Interviewer: The target is male-specific histamine-binding salivary protein from Rhipicephalus appendiculatus: NPTWANEAKLGSYQDAWKSLQQDQNKRYYLAQATQTTDGVWGEEFTCVSVTAEKIGKKKLNATILYKNKHLTDLKESHETITVWKAYDYTTENGIKYETQGTRTQTFEDVFVFSDYKNCDVIFVPKERGSDEGDYELWVSEDKIDKIPDCCKFTMAYFAQQQEKTVRNVYTDSSCKPAPAQN

The starting minibinder is: SVDDPADDLLSLSELVLKFQRVIKEEDTKDPDVPKKLKSLVKKMLKKLKEAGDPEDDGFIAILEFLLS

Co-folded model of the target and the binder:
């Protein structure tokens, strides 16, 4: 297990559904990540963000916006998100979703840390239950232009512990979508 | 030095940046590097506990976890 997968010490900051509920009325940006390629978002993806709508008990429809090196405008993708238990936890510390690109893929990501207000640090395992993978820092639209120290510290510490290089995915204000049109 | 007294004058944000710089730039095989990192974590904890802001409870929990 990763070092942060310690329910006794950190579990109260790793409750997936609690974090997802506070996200429903706000856009979250992928501020930083350690991977550069994603099966849906593409190569050298940037400007990734999410909004979500509750559609049932512990179930959300997520709308993702993103760019990559082949796109001039934000592209949209949709996922249904549920929660799951990783690393023999007694509470749901992870999210599960399927992507609908060229082929369907199932992702089972795990919360490293959430402050339940400003940011989430997420681990994306190479495969279910793996100790190897990538890290992501997701930040509320309210804080994306001045990310809290706790968020930056936690992302940097755990990424470096696995020798992963952190890159900025949120690049500038052009990542923000245009207001909704009438 | 490992525990630099000048670091007591740094803000929380400056301590975070210094921690990140040590991780990024210094040789992890140097036995002083883990000691420097631990010293910085203790100083961050001191500042957070002195401020007493409940919004820092998560940060305190992370830093205490790292020292455990």
């Amino acid at each position: 297990n990763p070092t942060w997968a310690n329910e006794a010490k950190l579990g109260s900051y790793q409750d997936a559904w609690k974090s997802l509920q506070q996200d429903q009325n706000k856009r979250y940006y992928l501020a930083q990540a350690t991977q550069t390629t994603d099966g849906v978002w593409g190569e050298e993806f940037t400007c990734v963000s999410v909004t979500a709508e509750k559609i049932g008990k512990k179930k959300l429809n997520a709308t993702i916006l993103y760019k990559n090196k082949h796109l001039t405008d934000l592209k949209e993708s949709h996922e249904t998100i549920t929660v799951w238990k990783a690393y023999d936890y007694t509470t749901e510390n992870g999210i599960k979703y399927e992507t609908q690109g060229t082929r369907t893929q199932t992702f089972e990501d795990v919360f490293v840390f959430s402050d339940y207000k400003n940011c989430d640090v997420i681990f994306v395992p190479k495969e279910r239950g793996s100790d190897e993978g990538d890290y992501e820092l997701w930040v509320s639209e309210d804080k994306i232009d001045k990310i809290p120290d706790c968020c930056k510290f936690t992302m940097a510490y755990f990424a470096q512990q696995q020798e992963k290089t952190v890159r900025n995915v949120y690049t500038d204000s052009s990542c923000k979508p245009a207001p909704a049109q009438n | 030095s490992v525990d630099d007294p000048a670091d007591d004058l740094l803000s929380l944000s400056e301590l975070v940046l210094k921690f990140q710089r040590v991780i990024k730039e210094e040789d992890t095989k140097d036995p002083d590097v883990p000691k420097k990192l631990k010293s910085l974590v203790k100083k961050m904890l001191k500042k957070l506990k002195e401020a007493g802001d409940p919004e820092d409870d998560g940060f305190i929990a992370i830093l205490e976890f790292l020292l455990s």

All structures and outcomes here come from computation, not from experiment.

The first candidate is S13R+F65N+L66M. Binder Ser13 hydrogen-bonds to target Asp149, Phe65 lies against the target's N-terminal stretch and Phe158, and Leu66 meets target Phe153 and Tyr157. Where does it land relative to the start?

Designer: Below it, by prediction, so the start remains the parent. Arg13 forms a salt bridge with Asp149 and Met66 keeps leucine's partners, but Asn65 retains only target Leu10 and a hydrogen bond to the Thr3 backbone. Losing the broad ring may be the cost, though the changes aren't separated.

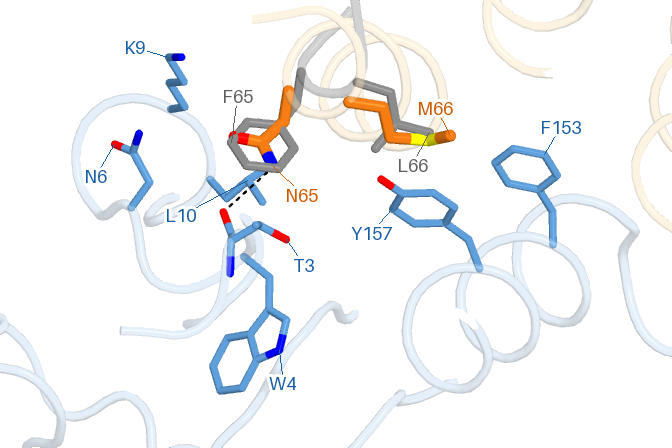
F65N and L66M, old side chains gray and new ones orange, with target residues including Thr3, Leu10 and Phe153 in blue. Dashes in these pictures mark polar contacts in a single prediction; the text counts only contacts that most of the models share.

Interviewer: Binder Ala61 rests against target Tyr13. Is binding lost with A61D?

Designer: No, a slight gain is predicted, and this becomes the parent. Asp61 keeps the contact and adds a hydrogen bond to Tyr13, while binder Asp57 loses its backbone bond to that residue. The trade may explain why the gain is small.

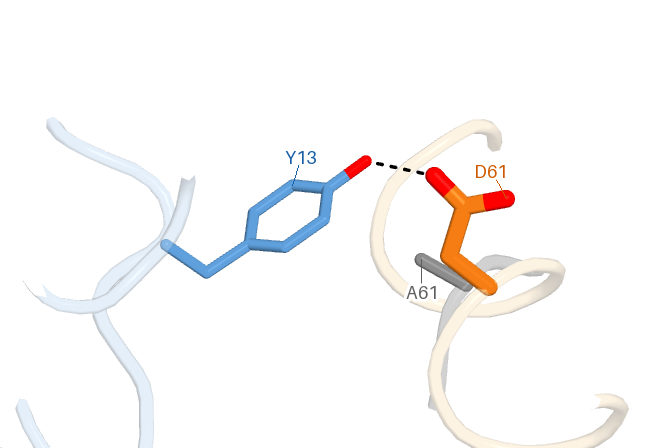
A61D beside target Tyr13.

Interviewer: Binder Leu12 grazes target Asp149, Phe19 sits against target Phe153 and Tyr157, and Asp57 brushes target Tyr13. What's the verdict on L12V+F19Y+D57Q?

Designer: Favourable: predicted binding improves, and all three carry forward. Val12 settles against Asp149, Tyr19 keeps both aromatic partners and adds target Ala156, and Gln57 stays peripheral. Binder Ile23 also reaches Ala156. The second helix may fit more closely, but no single change can take the credit.

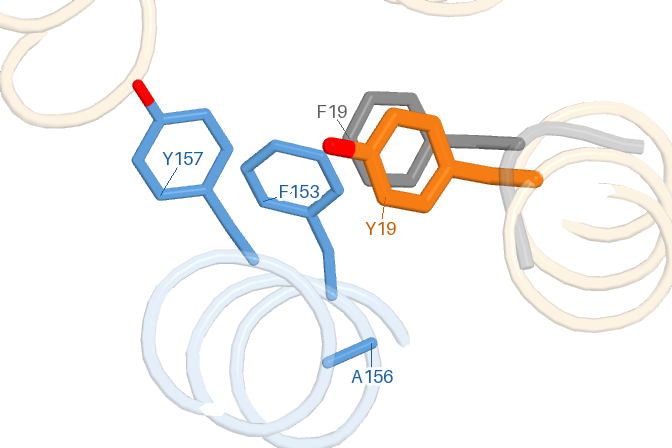
F19Y with target Phe153, Ala156 and Tyr157.

Interviewer: Binder Leu17 and Gln20 both skim target Lys152, and Gln20 also Ala156. How does L17D+Q20V fare against the parent?

Designer: About equally in the model, so the parent stays. Asp17 makes a salt bridge with Lys152 and Val20 remains marginal, while binder Val16 loses target Asp149. An exposed charge pair may add little because water competes for it.

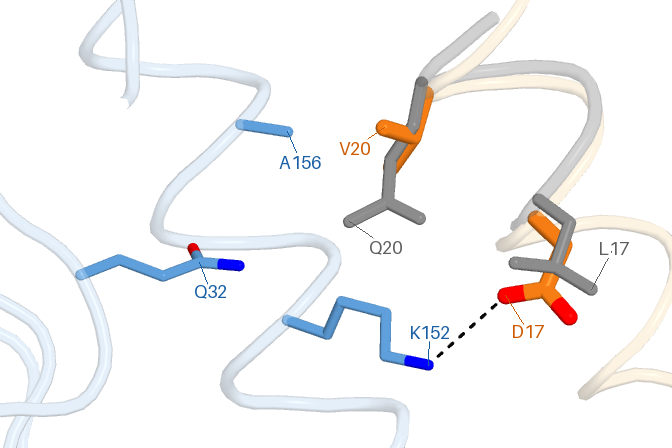
L17D and Q20V near target Gln32, Lys152 and Ala156.

Interviewer: Binder Ser13 bonds to target Asp149, Val41 touches target Phe153, and Phe59 covers both of those plus Cys150. Where does S13D+V41S+F59V land?

Designer: Below the parent in predicted binding. Asp13 puts a negative charge beside Asp149, Ser41 hardly reaches Phe153, and Val59 touches only target Phe113 and Cys150. Charge repulsion and poorer cover of Phe153 are both plausible causes.

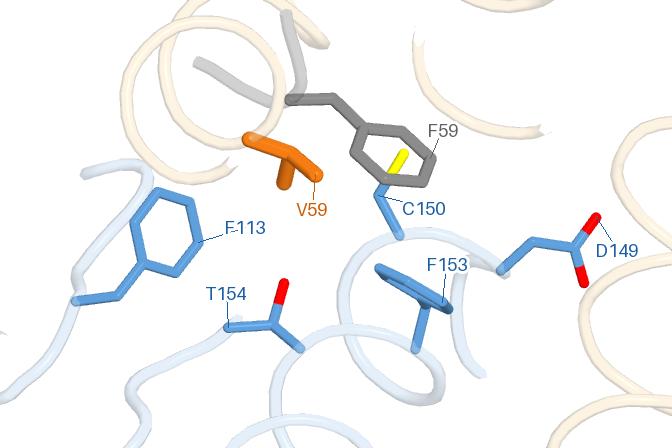
F59V among target Phe113, Asp149, Cys150 and Phe153.

Interviewer: Binder Val41, in the third helix, leans on target Phe153. Is binding lost with V41R?

Designer: No, it's predicted to hold, and the parent stays. Arg41 touches Phe153 and target Tyr157, so its long hydrocarbon stem probably stands in for valine.

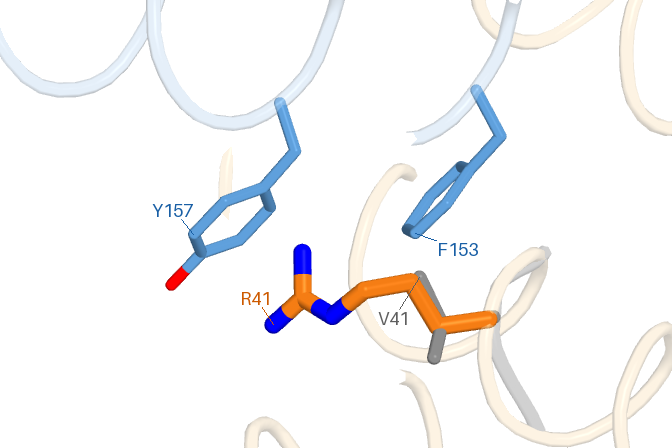
V41R beside target Phe153 and Tyr157.

Interviewer: Binder Leu17 just reaches target Lys152, and Ile23 lies against target Ala156 and Gln160. What's the verdict on L17Y+I23N?

Designer: Unfavourable, with far weaker predicted binding. Tyr17 finds no stable partner. Asn23 hydrogen-bonds to Gln160 but leaves Ala156, and binder Val41 loses target Phe153. The new polar bonds may be a poor exchange for nonpolar contact, though the bulky tyrosine could also contribute.

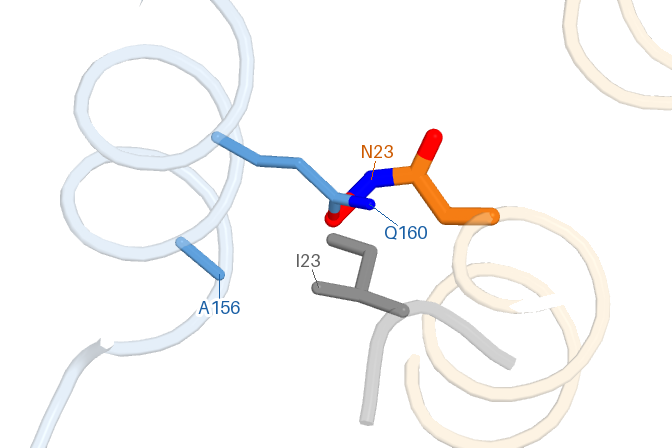
I23N with target Ala156 and Gln160.

Interviewer: Next is S13H+G58M+F65N. Binder Ser13 bonds to target Asp149, Gly58 skirts target Tyr13, Phe113 and Cys150, and Phe65 spans the target's N-terminal stretch. How does it fare?

Designer: Worse, the model says. His13 keeps the hydrogen bond, and Met58 reaches target Tyr13, Phe113 and Asp115, but Asn65 holds only target Lys9 and Leu10. Both candidates with Asn65 decline, which suggests the ring matters without proving it.

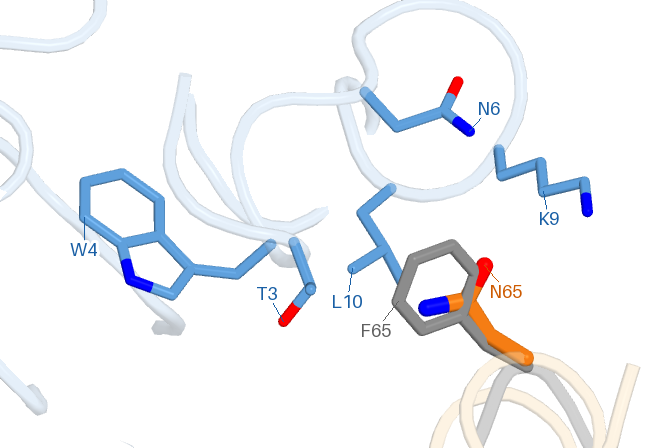
F65N against target Thr3, Trp4, Asn6, Lys9 and Leu10.

Interviewer: Binder Gln20 makes only glancing contact with target Lys152 and Ala156. Where does Q20I land?

Designer: On par in the predictions, so it isn't kept. Ile20 gains Ala156 as binder Ile23 loses it, so one contact seems simply to replace another.

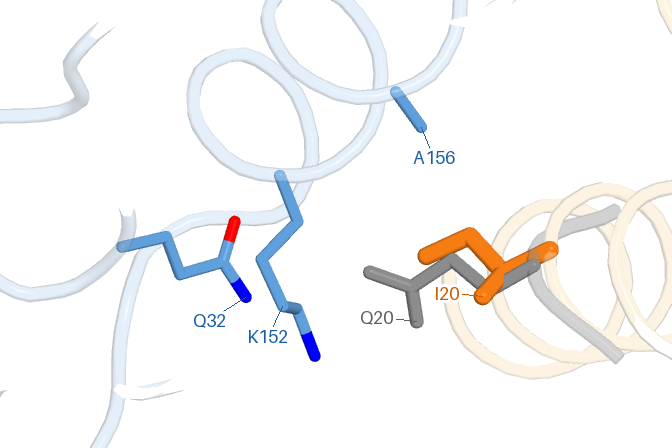
Q20I near target Gln32, Lys152 and Ala156.

Interviewer: Binder Val16 sits against target Asp149 and Phe153, Leu17 grazes target Lys152, and Phe65 covers the N-terminal patch including target Trp4. Is binding lost with V16Y+L17W+F65Y?

Designer: Yes, predicted binding declines sharply. Tyr16 trades Asp149 for Lys152, Trp17 has no lasting contact, and Tyr65 bonds to the backbone of target Thr3 but leaves Trp4. Binder Tyr19 and Ile23 lose contacts too, so the added bulk may unseat the second helix.

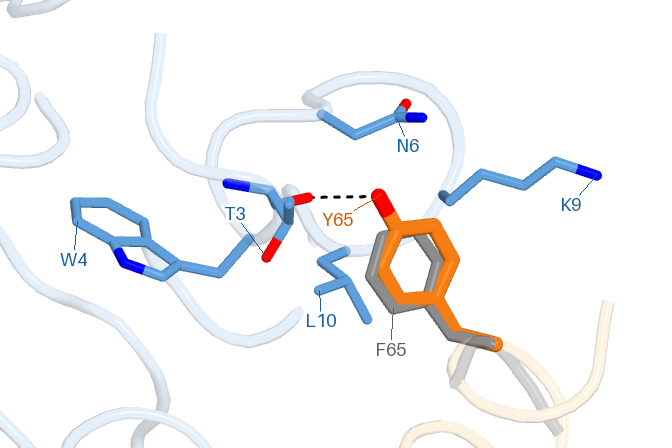
F65Y with target Thr3, Trp4, Asn6, Lys9 and Leu10.

Interviewer: Binder Gln20 brushes target Lys152 and Ala156, Ile23 meets target Ala156 and Gln160, and Glu55 pairs with target Lys117. What's the verdict on Q20I+I23Q+E55D?

Designer: Unfavourable, with much weaker modelled binding. The binder shifts on the target: Ile20 moves onto target Tyr157 and Gln23 has no steady partner, although Asp55 keeps the salt bridge. Since Q20I alone is neutral, and this is another steep drop with a polar residue at 23, losing Ile23 is the likeliest cause.

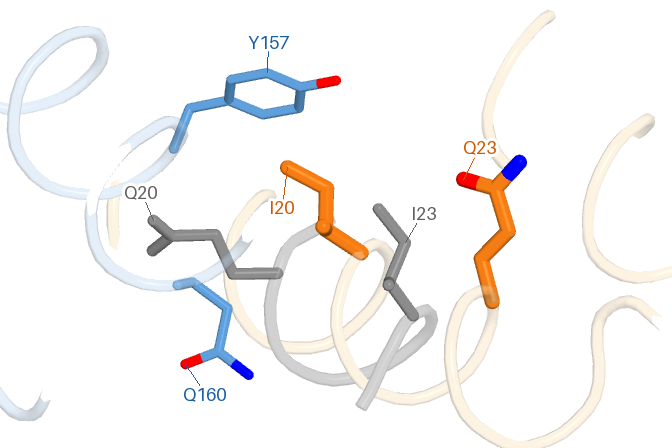
Q20I and I23Q near target Tyr157 and Gln160, with the old binder laid onto the new pose.

Interviewer: Binder Phe59 covers target Asp149, Cys150 and Phe153. How does F59L fare?

Designer: It's predicted to fare worse. Leu59 touches the same residues, and binder Glu55 loses its bridge to target Lys117. Those contacts don't clearly explain the drop, but the flat ring may fill this spot better than a branched chain.

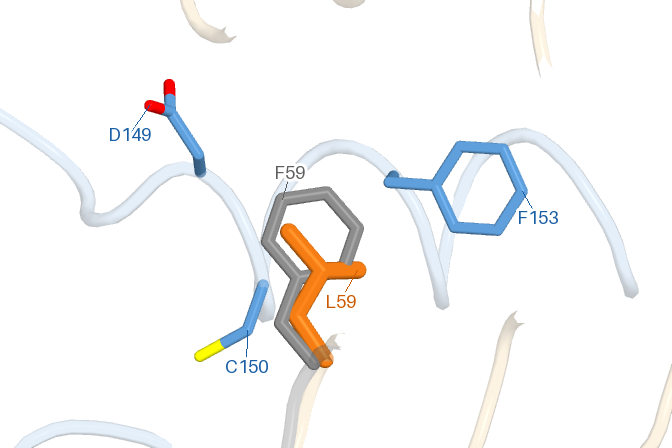
F59L beside target Asp149, Cys150 and Phe153.

Interviewer: Binder Tyr19 and Leu66 share target Phe153 and Tyr157, while Gln57 skims target Tyr13. Where does Y19E+Q57M+L66Y land?

Designer: Below the parent, as computed. Glu19 keeps only Phe153, Tyr66 keeps only Tyr157, and Met57 stays marginal. A carboxylate is costly to bury against aromatic rings, which may account for part of the decline.

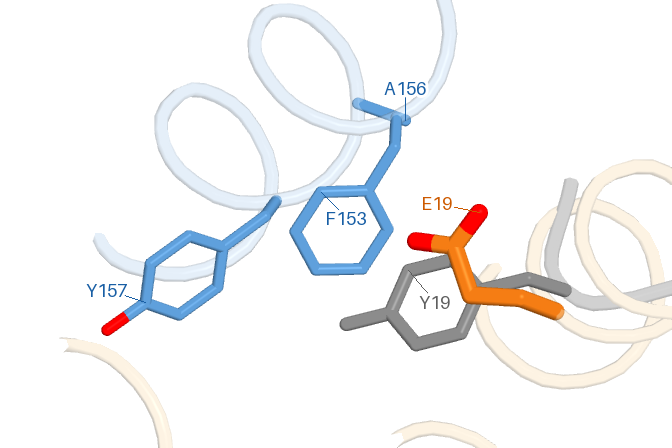
Y19E with target Phe153, Ala156 and Tyr157.

Interviewer: Binder Tyr19 touches target Phe153, Ala156 and Tyr157, and Lys24 has no regular partner. Is binding lost with Y19F+K24E?

Designer: No, it's preserved in the model, and the parent stays. Phe19 keeps the same neighbours and Glu24 remains off the interface. The tyrosine hydroxyl therefore looks dispensable.

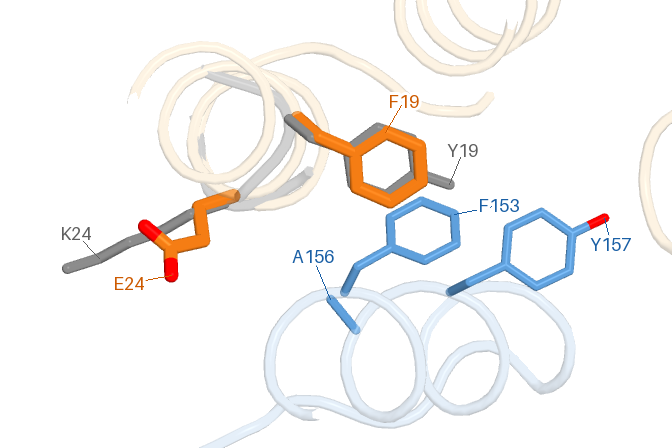
Y19F and K24E, with target Phe153, Ala156 and Tyr157.

Interviewer: Binder Asp61 hydrogen-bonds to target Tyr13, and Ile62 contacts target Leu10 and Phe113. What's the verdict on D61V+I62L?

Designer: Neutral. Predicted binding is about the same, so neither is kept. Val61 touches Tyr13 without the bond, while Leu62 adds target Phe153, Thr154 and Phe158. The loss and the gain may cancel.

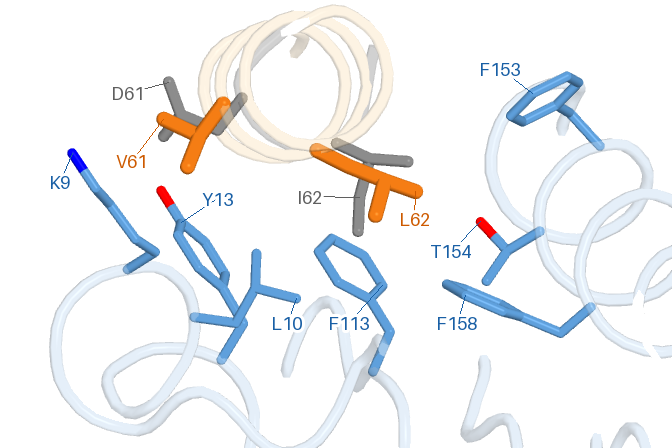
D61V and I62L among target Leu10, Tyr13, Phe113, Phe153 and Phe158.

Interviewer: Binder Leu17 lightly touches target Lys152, and Leu66 rests on target Phe153, Tyr157 and Phe158. How does L17D+L66A fare?

Designer: Slightly better by prediction, and it becomes the parent. Asp17 forms a salt bridge with Lys152. Ala66 keeps only Tyr157, but binder Phe65 now reaches Phe158, perhaps using the freed space. The same bridge brings no net gain alongside Q20V, so I can't credit it alone.

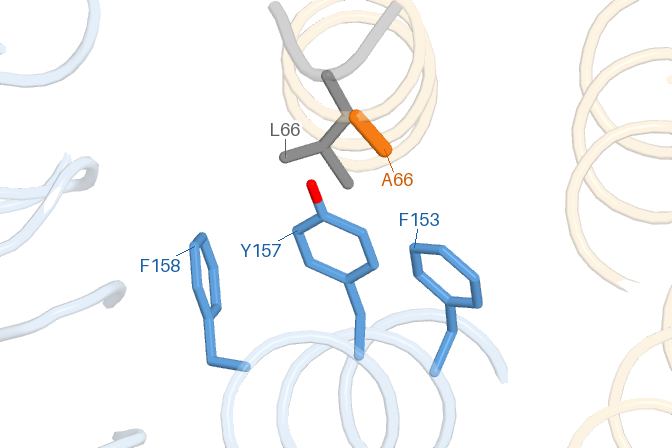
L66A beside target Phe153, Tyr157 and Phe158.

Interviewer: Binder Thr28 lies in a loop without consistent target contact. Where does T28V land?

Designer: On par in the model, leaving the parent unchanged. Val28 doesn't engage the target either, which probably explains the indifference.

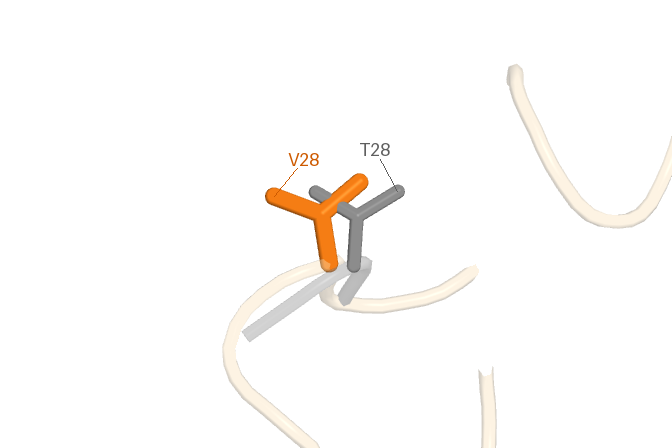
T28V, with no target residue close enough to be drawn.

Interviewer: Binder Tyr19 lies across target Phe153, Ala156 and Tyr157, and Gln20 grazes target Gln32, Lys152 and Ala156. Is binding lost with Y19L+Q20V?

Designer: No, it's expected to hold, and the parent stays. Leu19 keeps only Phe153 and Val20 just reaches Ala156. Binder Glu55 regains target Lys117, and Ile62 picks up target Leu10 and Phe158, which may compensate. Position 19 apparently can manage without a ring.

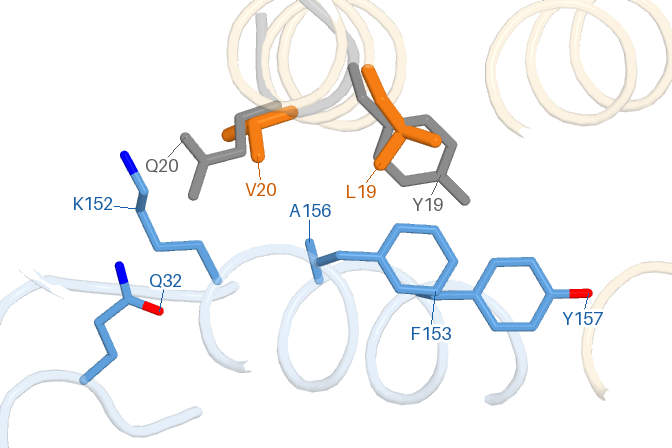
Y19L and Q20V near target Lys152, Phe153, Ala156 and Tyr157.

Interviewer: Which design comes out best overall?

Designer: The one carrying L12V+L17D+F19Y+D57Q+A61D+L66A, which has a confidently modelled interface and is predicted to bind far better than the start: SVDDPADDLLSVSELVDKYQRVIKEEDTKDPDVPKKLKSLVKKMLKKLKEAGDPEDQGFIDILEFALS

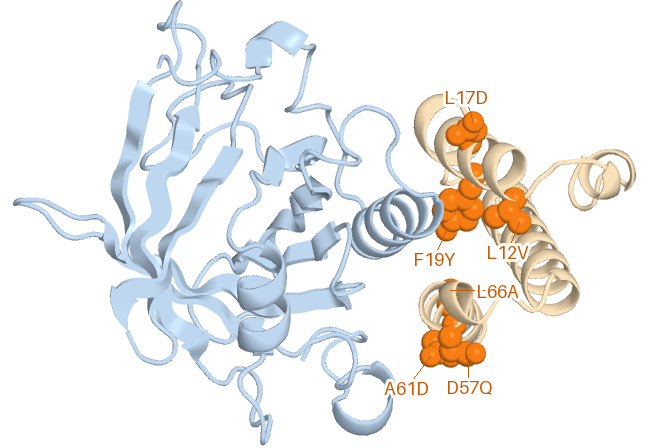
The final complex, target pale blue and binder pale orange, with side chains that differ from the start as orange spheres.

Interviewer: What does this target want from a binder?

Designer: The predictions favour a nonpolar face over the target helix bearing Phe153, Ala156 and Tyr157. Binder Val16, Tyr19, Val41, Met44, Phe59, Ile62 and Leu63 surround Phe153, with phenylalanine preferred to leucine at 59, while tyrosine, phenylalanine or leucine serves at 19. They also favour Ile23 against target Ala156 and Gln160, and Phe65 on the target's N-terminal patch, though that evidence comes from combined changes. Alanine is enough at 66.

Around the rim, they favour small polar partners: binder Ser13 for target Asp149, Asp61 for target Tyr13, and possibly Asp17 for target Lys152. Binder positions 20, 24 and 28 look tolerant. Candidates tend to fall with polar residues at 23 or 65, large aromatics at 16 or 17, or an acid facing target Asp149 or the aromatic patch. A new hydrogen bond seldom appears to repay the loss of a well-fitted nonpolar side chain.